# Designing a minibinder against a Planctomycetota response regulator

The target is a response regulator from Planctomycetota, possibly a single domain of the full protein.

Target sequence: MSEKIVLLAEDDSSHEALLRRAVSQSGVPCRLEVVHDGIEVIEYLFCTGKYANRDSQESPSLILLDLKMPRMNGLQVLQVLRRVRGNDFARFAPVVVLTSSESDHDVVEAYRLGAQSYICKPLDYPGFASAVAETLQYWIGLNKSAPKHHLGAYAMHEGL

The binder is a helical miniprotein of 65 residues.

Starting sequence: SDDEDEEIDEILIELIEILMKSMKEGKDNENLKKKYSKMFKLLLSSLSPEYAEEFKEKYPEFFEI

This is the structural model for those sequences.
Amino acid sequence: MSEKIVLLAEDDSSHEALLRRAVSQSGVPCRLEVVHDGIEVIEYLFCTGKYANRDSQESPSLILLDLKMPRMNGLQVLQVLRRVRGNDFARFAPVVVLTSSESDHDVVEAYRLGAQSYICKPLDYPGFASAVAETLQYWIGLNKSAPKHHLGAYAMHEGL
Amino acid sequence: SDDEDEEIDEILIELIEILMKSMKEGKDNENLKKKYSKMFKLLLSSLSPEYAEEFKEKYPEFFEI
Repeated sequence: MSEKIVLLAEDDSSHEALLRRAVSQSGVPCRLEVVHDGIEVIEYLFCTGKYANRDSQESPSLILLDLKMPRMNGLQVLQVLRRVRGNDFARFAPVVVLTSSESDHDVVEAYRLGAQSYICKPLDYPGFASAVAETLQYWIGLNKSAPKHHLGAYAMHEGL
Repeated sequence: SDDEDEEIDEILIELIEILMKSMKEGKDNENLKKKYSKMFKLLLSSLSPEYAEEFKEKYPEFFEI
């Protein structure tokens, strides 16, 4: 069986290293792919730019999205994905925000724009590692993704 | 909201312009041409009509063939 793909959008190399360690320690089998800004998220999902040779059939099962990134921040990523039709975005993966922001505005906006969950990064490593493991256990281990051929119906209903 | 719609249109234009640069760099690869053309059409169709017309006037050569 091929491992499920987790796409991590994180620009901070120290946070990336902590996330790689937490994912490894979680015991959840998955392949972690890392991008470093919002433009790269879009390029990865649509197999363009530096990700042009990616197999579009190997879509992420989960997107972990930081909000604070250069060029295009996480909220802007969510805005783009919502506009280009939930059909195509929903075919790729649920988006879980994983960020240091505790702002109520950011939480409200992320959910309004279609995020499936919002997790504030714990400040201590044990808490951080636990949050990552619980997230992976649910989204990779328990969550059942909607079949691709049914996603158009949900997009017609979205946003009202 | 109206403000959100305009902000998204501006972001989409930026993404389209970045994609156009990538399309020039990948013009000799048929697989890349297909991917870029598909993404280009998706992004362009996601623009509000006003922004789509402005883009069409700015880059008419992309709509002639």

The target's site includes hydrophobic helix residues (I39, I42, F46, V80, V84), glutamines Q76 and Q79, and arginines R82, R83 and R112. Loops contribute C47 through R54, along with R71, M72 and R91. The binder meets this surface with its first two helices.

All structures and binding effects here are computed estimates, and only experiments could confirm them. Each step mutates the working design, the best one so far, and is compared with it.

## Step 1: L15Y/K35P

Binder L15, in helix 1, packs against target I42 and M72. Binder K35, in helix 2, touches target C47 and hydrogen-bonds to the A52 backbone. How do tyrosine and proline fare?

Prediction: The variant is far inferior by the score, with no reliable pose. Tyrosine may crowd the hydrophobic contact, and proline may distort helix 2.

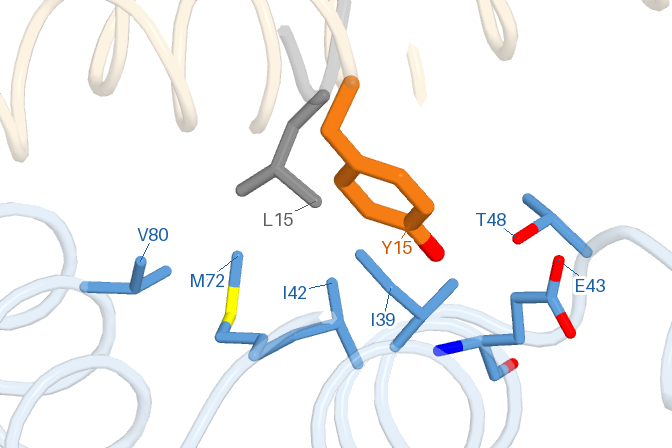
L15Y near target I42, M72 and V80, with the old side chain gray, the new one orange and target residues blue. Throughout, dashed lines are the polar contacts of just the one model drawn; the text counts only contacts that most of the models share.

## Step 2: N31F/K35R

In binder helix 2, N31 has no steady contact, while K35 meets target C47 and A52. What do phenylalanine and arginine bring?

Prediction: This pair is superior by the score and enters the working design. F31 only grazes target A52 and N53. R35 keeps lysine's contacts and adds a hydrogen bond to the target R54 backbone, plausibly because arginine offers more donors. Binder D5 also gains a salt bridge to target R83, and binder Y36 reaches target A52.

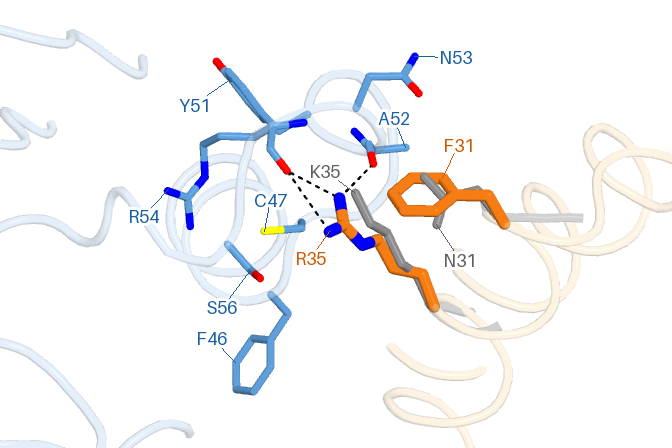
K35R and N31F beside target C47, A52, N53 and R54.

## Step 3: L15W/L47D

Binder L15 now rests on target I42, M72 and V80, while L47, in a binder loop, brushes target R83. Do tryptophan and aspartate suit these places?

Prediction: By the score the result is far inferior, and its placement is uncertain. As with tyrosine, a large ring may not fit at 15, though L47D could contribute.

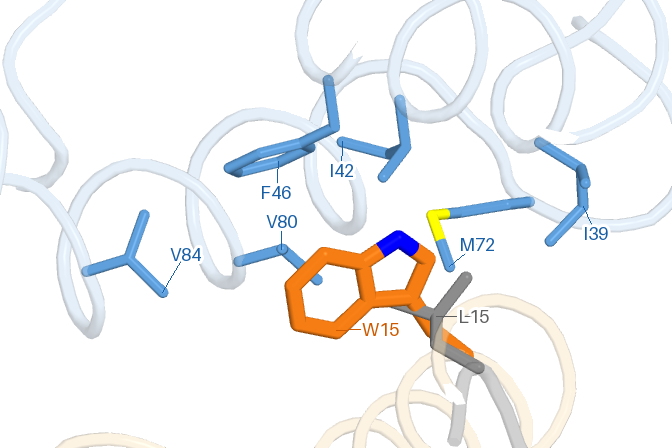
L15W among target I42, M72 and V80.

## Step 4: E4G/L32M

Binder E4, in helix 1, forms a salt bridge with target R112 and a hydrogen bond with Q79, but lies near the like-charged E109. Binder L32 touches target A52. What follows from glycine and methionine?

Prediction: No dependable pose emerges, and the variant is far inferior by the score. Glycine removes the charge and favors helices poorly, making it the likelier cause.

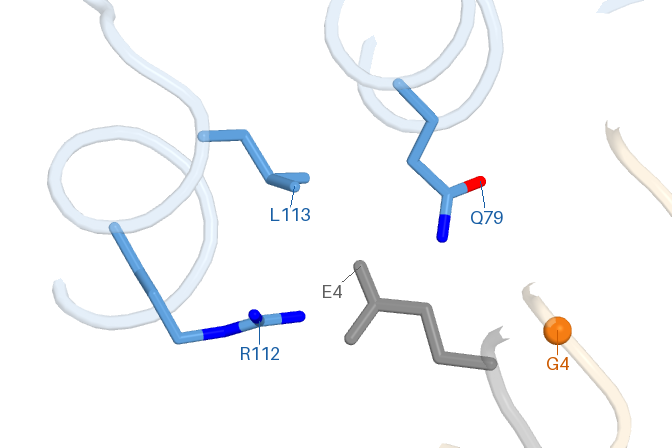
E4G near target Q79 and R112.

## Step 5: D9L/S37R/S46R

Binder D9, in helix 1, pairs with target R83. In helix 2, S37 has no steady partner, while S46 touches target V84 and bonds to R83 through its backbone. Is there a place for leucine and two arginines?

Prediction: The trio is far inferior by the score and has no convincing pose. Removing an acid and adding positive charge near target R83 may be unfavorable.

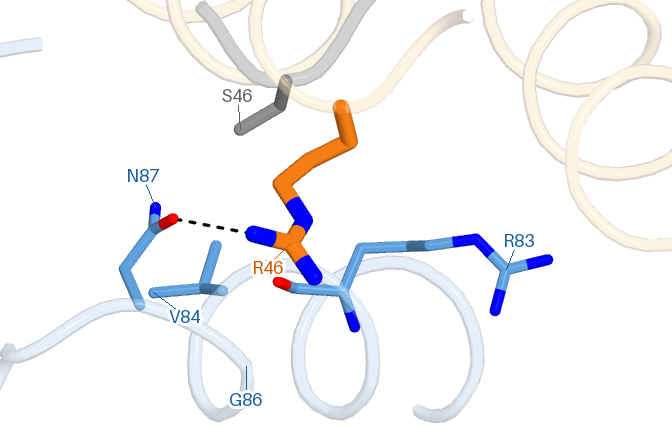
S46R near target R83 and V84.

## Step 6: D9S/E14Q

Binder D9 still pairs with target R83, and E14, in the same helix, has no steady contact. What happens when both become neutral?

Prediction: The score rates this variant superior, and it becomes the working design. S9 loses the salt bridge, while Q14 hydrogen-bonds to the target R71 backbone, perhaps using the amide donor that glutamate lacks. Binder E4 also no longer sits near target E109. The D9 bridge seems dispensable, possibly because binder D5 already serves target R83.

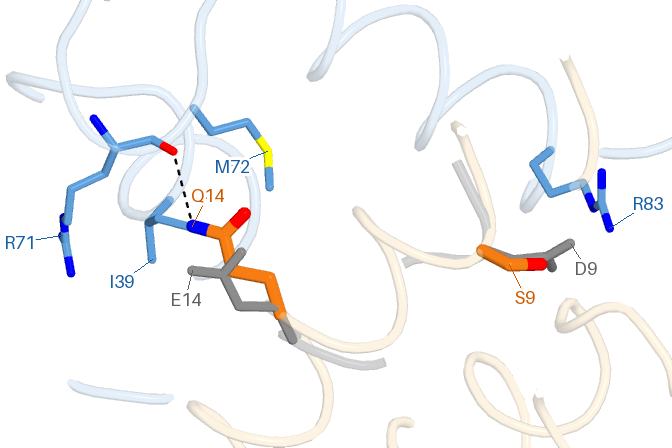
E14Q and D9S with target R71, M72 and R83.

## Step 7: E4R/F31W

Binder E4 pairs with target R112, and binder F31 lightly touches target A52 and N53. How do a charge reversal and a larger ring compare?

Prediction: They are far inferior by the score, leaving the pose unresolved. Arginine at 4 probably replaces attraction to target R112 with repulsion.

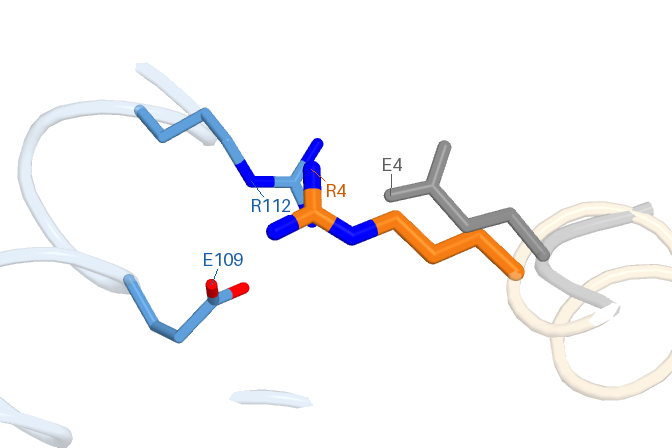
E4R near target E109 and R112, with the variant laid onto the earlier design's pose.

## Step 8: L32K/S46N

In binder helix 2, L32 lies against target A52, and the S46 backbone bonds to target R83. What do lysine and asparagine change?

Prediction: The new design is superior by the score, so both mutations stay. K32 still packs against target A52, presumably through its hydrocarbon stem. N46 keeps the backbone bond and adds packing against target R83, which may explain the gain.

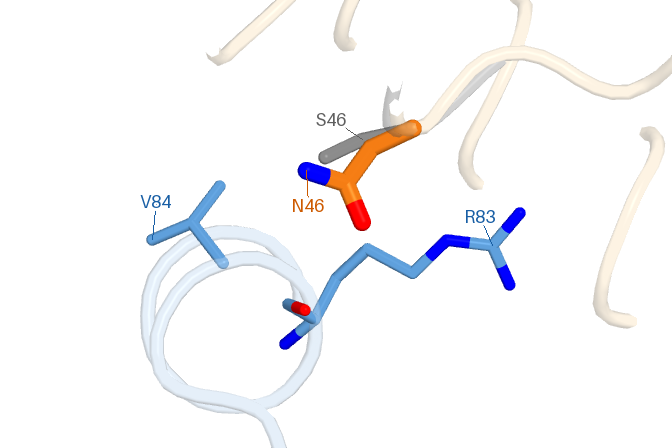
S46N beside target R83 and V84.

## Step 9: I11Y/N46K

Binder I11, in helix 1, contacts target M72 and Q76, while binder N46 sits against target R83. Can tyrosine and lysine take over?

Prediction: The model finds no trustworthy pose, and the pair is far inferior by the score. Tyrosine may be too bulky, and lysine, like the earlier arginine at 46, brings positive charge toward target R83.

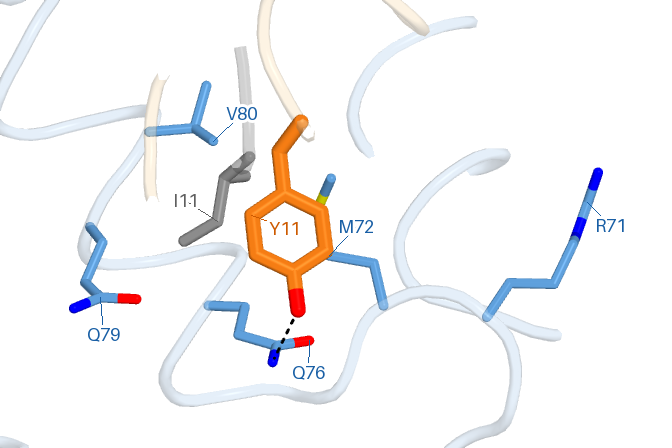
I11Y near target M72, Q76, Q79 and V80.

## Step 10: K32Y/R35K

Binder K32 touches target A52. Binder R35 packs against target C47 and bonds to the A52 and R54 backbones. What comes of tyrosine at 32 and lysine at 35?

Prediction: The combination proves far inferior by the score. Neither new residue holds a steady contact, and binder L19 and Y36 lose target T48 and A52, respectively. Since lysine at 35 reached this loop in the starting design, tyrosine may be what dislodges it.

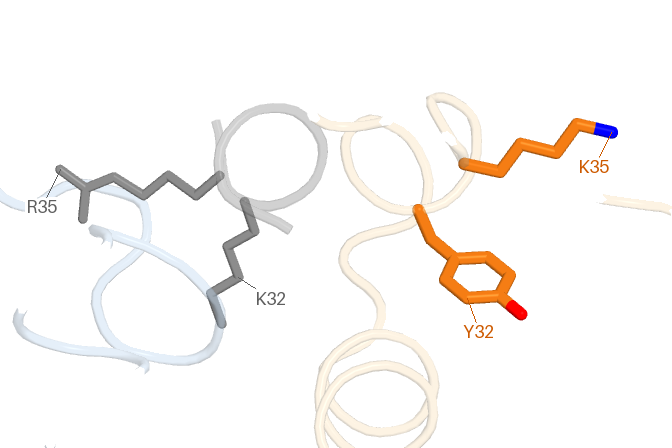
R35K and K32Y, with the old binder laid onto the new pose and no target residue near enough to draw.

## Step 11: L42A/L47Y

Binder L42, in helix 2, packs against target F46 and V84, and binder L47 skims target R83. What if the first shrinks and the second grows?

Prediction: Far inferior by the score, this variant has no clear pose. Alanine probably leaves a hydrophobic gap, although tyrosine's part is unknown.

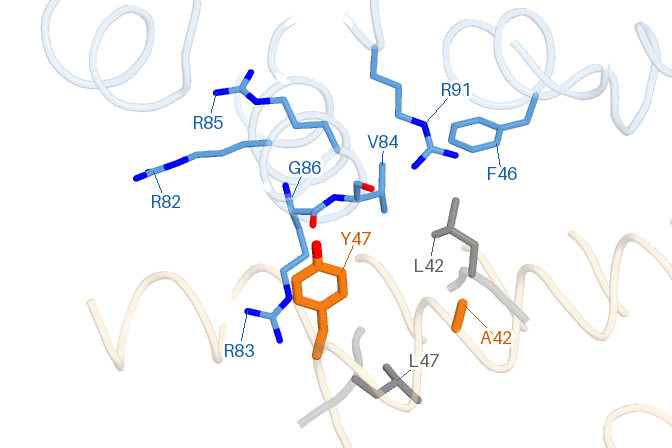
L42A and L47Y near target F46, R83 and V84, with the variant laid onto the earlier design's pose.

## Step 12: I8W/L42W

Binder I8, in helix 1, touches target Q79, V80 and R83, while binder L42 covers target F46 and V84. How do two tryptophans fare?

Prediction: They are far inferior by the score, without a credible pose. Either ring could hold its helix away from the target.

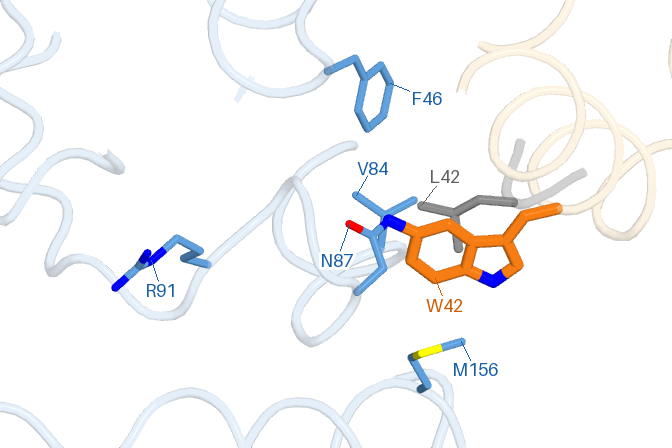
L42W near target F46, V84 and R91.

## Step 13: E7H/L12Y

In binder helix 1, E7 hydrogen-bonds to target Q79 and L12 contacts target V80. What do histidine and tyrosine do here?

Prediction: The score marks them far inferior, and the pose is unreliable. Histidine may miss the hydrogen bond, or tyrosine may crowd target V80.

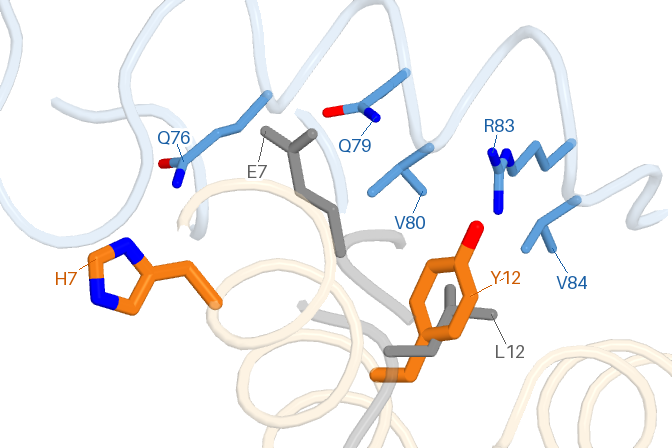
L12Y and E7H near target Q79, V80 and R83.

## Step 14: D5Q/I18G/L42M

Binder D5 pairs with target R83, binder I18 rests on target I39, and binder L42 meets target F46 and V84. How do glutamine, glycine and methionine compare?

Prediction: Together they are far inferior by the score, with no settled pose. The lost charge and a glycine within helix 1 are both plausible causes, so methionine cannot be judged alone.

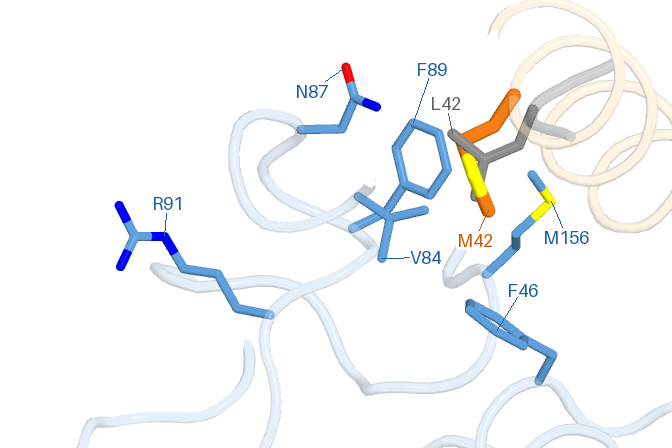
L42M near target F46, V84 and R91.

## Step 15: K32L/R35K

Binder K32 and R35 both touch target A52, with R35 also reaching C47 and R54. What happens when both revert to their starting residues?

Prediction: The reversion is inferior by the score. L32 keeps target A52, and K35 keeps C47 and A52 but misses R54. That lost hydrogen bond may account for some of the drop.

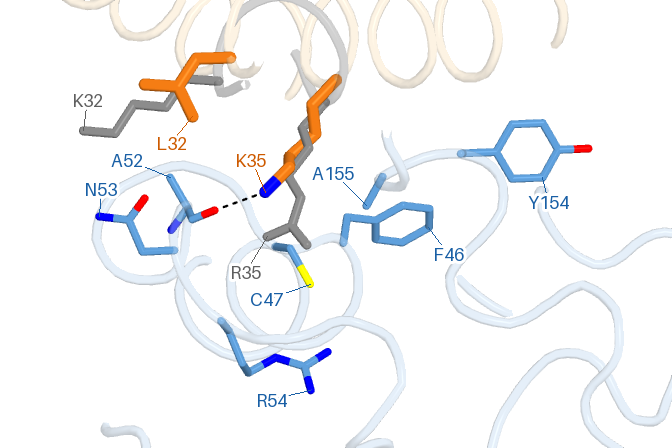
R35K and K32L beside target C47, A52 and R54.

## Step 16: I11L/S22L/F40L

Binder I11 contacts target M72 and Q76. Binder S22, also in helix 1, grazes target G49, and F40 in helix 2 has no steady contact. What do three leucines offer?

Prediction: This set is superior by the score and is carried forward. L11 adds target Q79 and V80 to its contacts, while binder I8 gives up those two. L22 only brushes target E43 and G49, and L40 has no steady partner. Leucine's shape may fit position 11 better, though the three mutations are not separated.

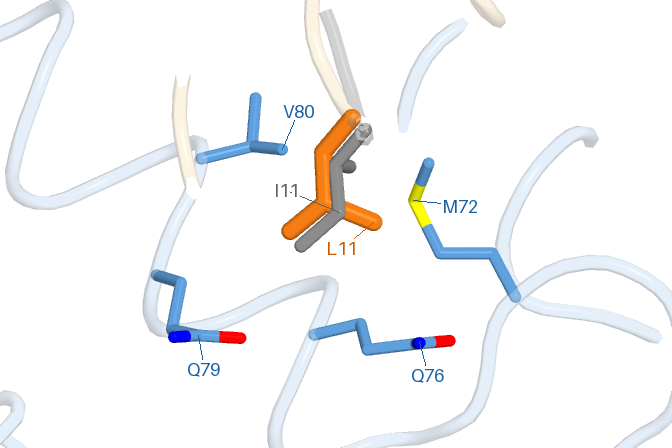
I11L among target M72, Q76, Q79 and V80.

## Step 17: E4R/L47N

Binder E4 now bridges target R82 and R112, while binder L47 lightly meets target R83. Where do arginine and asparagine lead?

Prediction: The variant is far inferior by the score and cannot be placed reliably. E4R fares as it did with a different companion, which points toward charge repulsion.

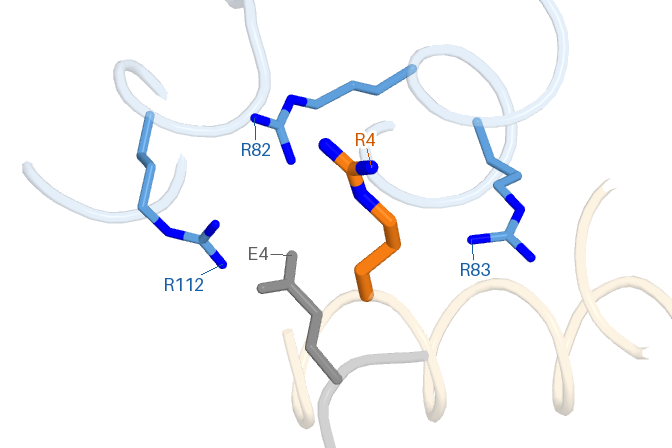
E4R near target R82, R83 and R112, with the variant laid onto the earlier design's pose.

## Step 18: L15P/L22I/Y36H

Binder L15 packs against target I42, M72 and V80, and binder L22 skims target E43 and G49. Binder Y36 touches target T48 and A52 and bonds to the G49 backbone. How do proline, isoleucine and histidine fare?

Prediction: By the score they are far inferior, with no secure pose. Proline probably disrupts helix 1, and histidine may fall short of the target loop.

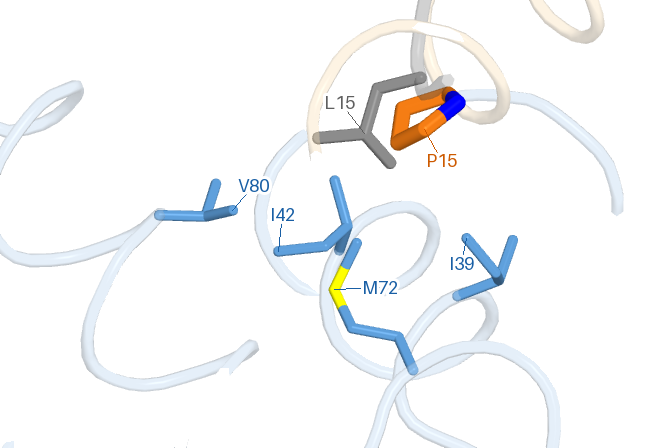
L15P near target I42, M72 and V80.

## Step 19: F31K/R35K/F55V

Binder F31 grazes target A52, and binder R35 holds target C47, A52 and R54. F55, in binder helix 3, has no steady contact. What do two lysines and a valine change?

Prediction: The variant is about level by the score, so the working design stands. K31 and V55 have no steady partners, and K35 keeps only the bond to target A52. Binder I8 regains target Q79 and V80, while binder L12 and L19 lose target V80 and T48. The contacts do not explain the tie, but arginine at 35 appears replaceable in this setting.

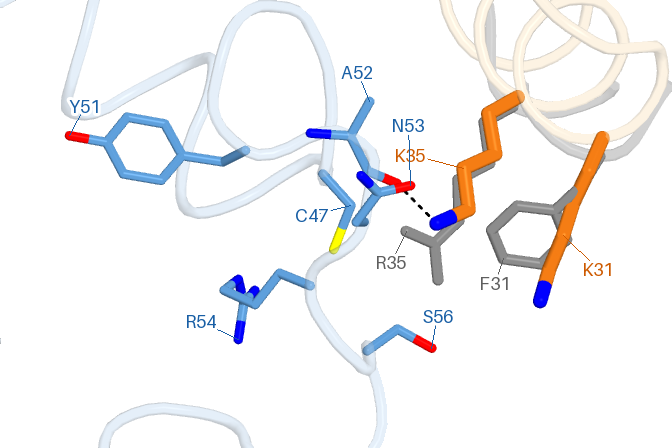
R35K and F31K near target C47, A52 and R54.

## The final design

The best design comes from step 16 and carries D9S/I11L/E14Q/S22L/N31F/L32K/K35R/F40L/S46N. It is far superior to the start by the score, and its interface is predicted with confidence.

Final sequence: SDDEDEEISELLIQLIEILMKLMKEGKDNEFKKKRYSKMLKLLLSNLSPEYAEEFKEKYPEFFEI

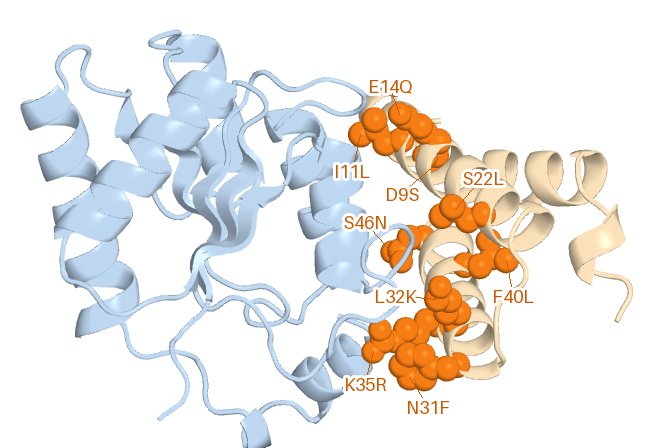
The final complex, with the target pale blue, the binder pale orange and side chains that differ from the start as orange spheres.

## What this target wants from a binder

The predictions favor medium-sized aliphatic side chains at the center. Binder L11, L12, L15 and I18 cover target I39, I42, M72 and V80, while binder M39 and L42 cover target F46, T48 and V84.

Around that core, they favor acids at binder 4 and 5, facing target R82, R112 and R83, and a neutral residue such as asparagine at 46. Hydrogen bonds to the target backbone complete the interface: binder Q14 to R71, binder Y36 to G49, and binder R35 to A52 and R54, although lysine at 35 sometimes serves.

The predictions disfavor large rings at binder 8, 11, 12, 15, 32 and 42, alanine at 42, positive charge at 4 or 46, and proline or glycine in the contacting helices. Every step combines mutations, so each of these preferences remains an inference.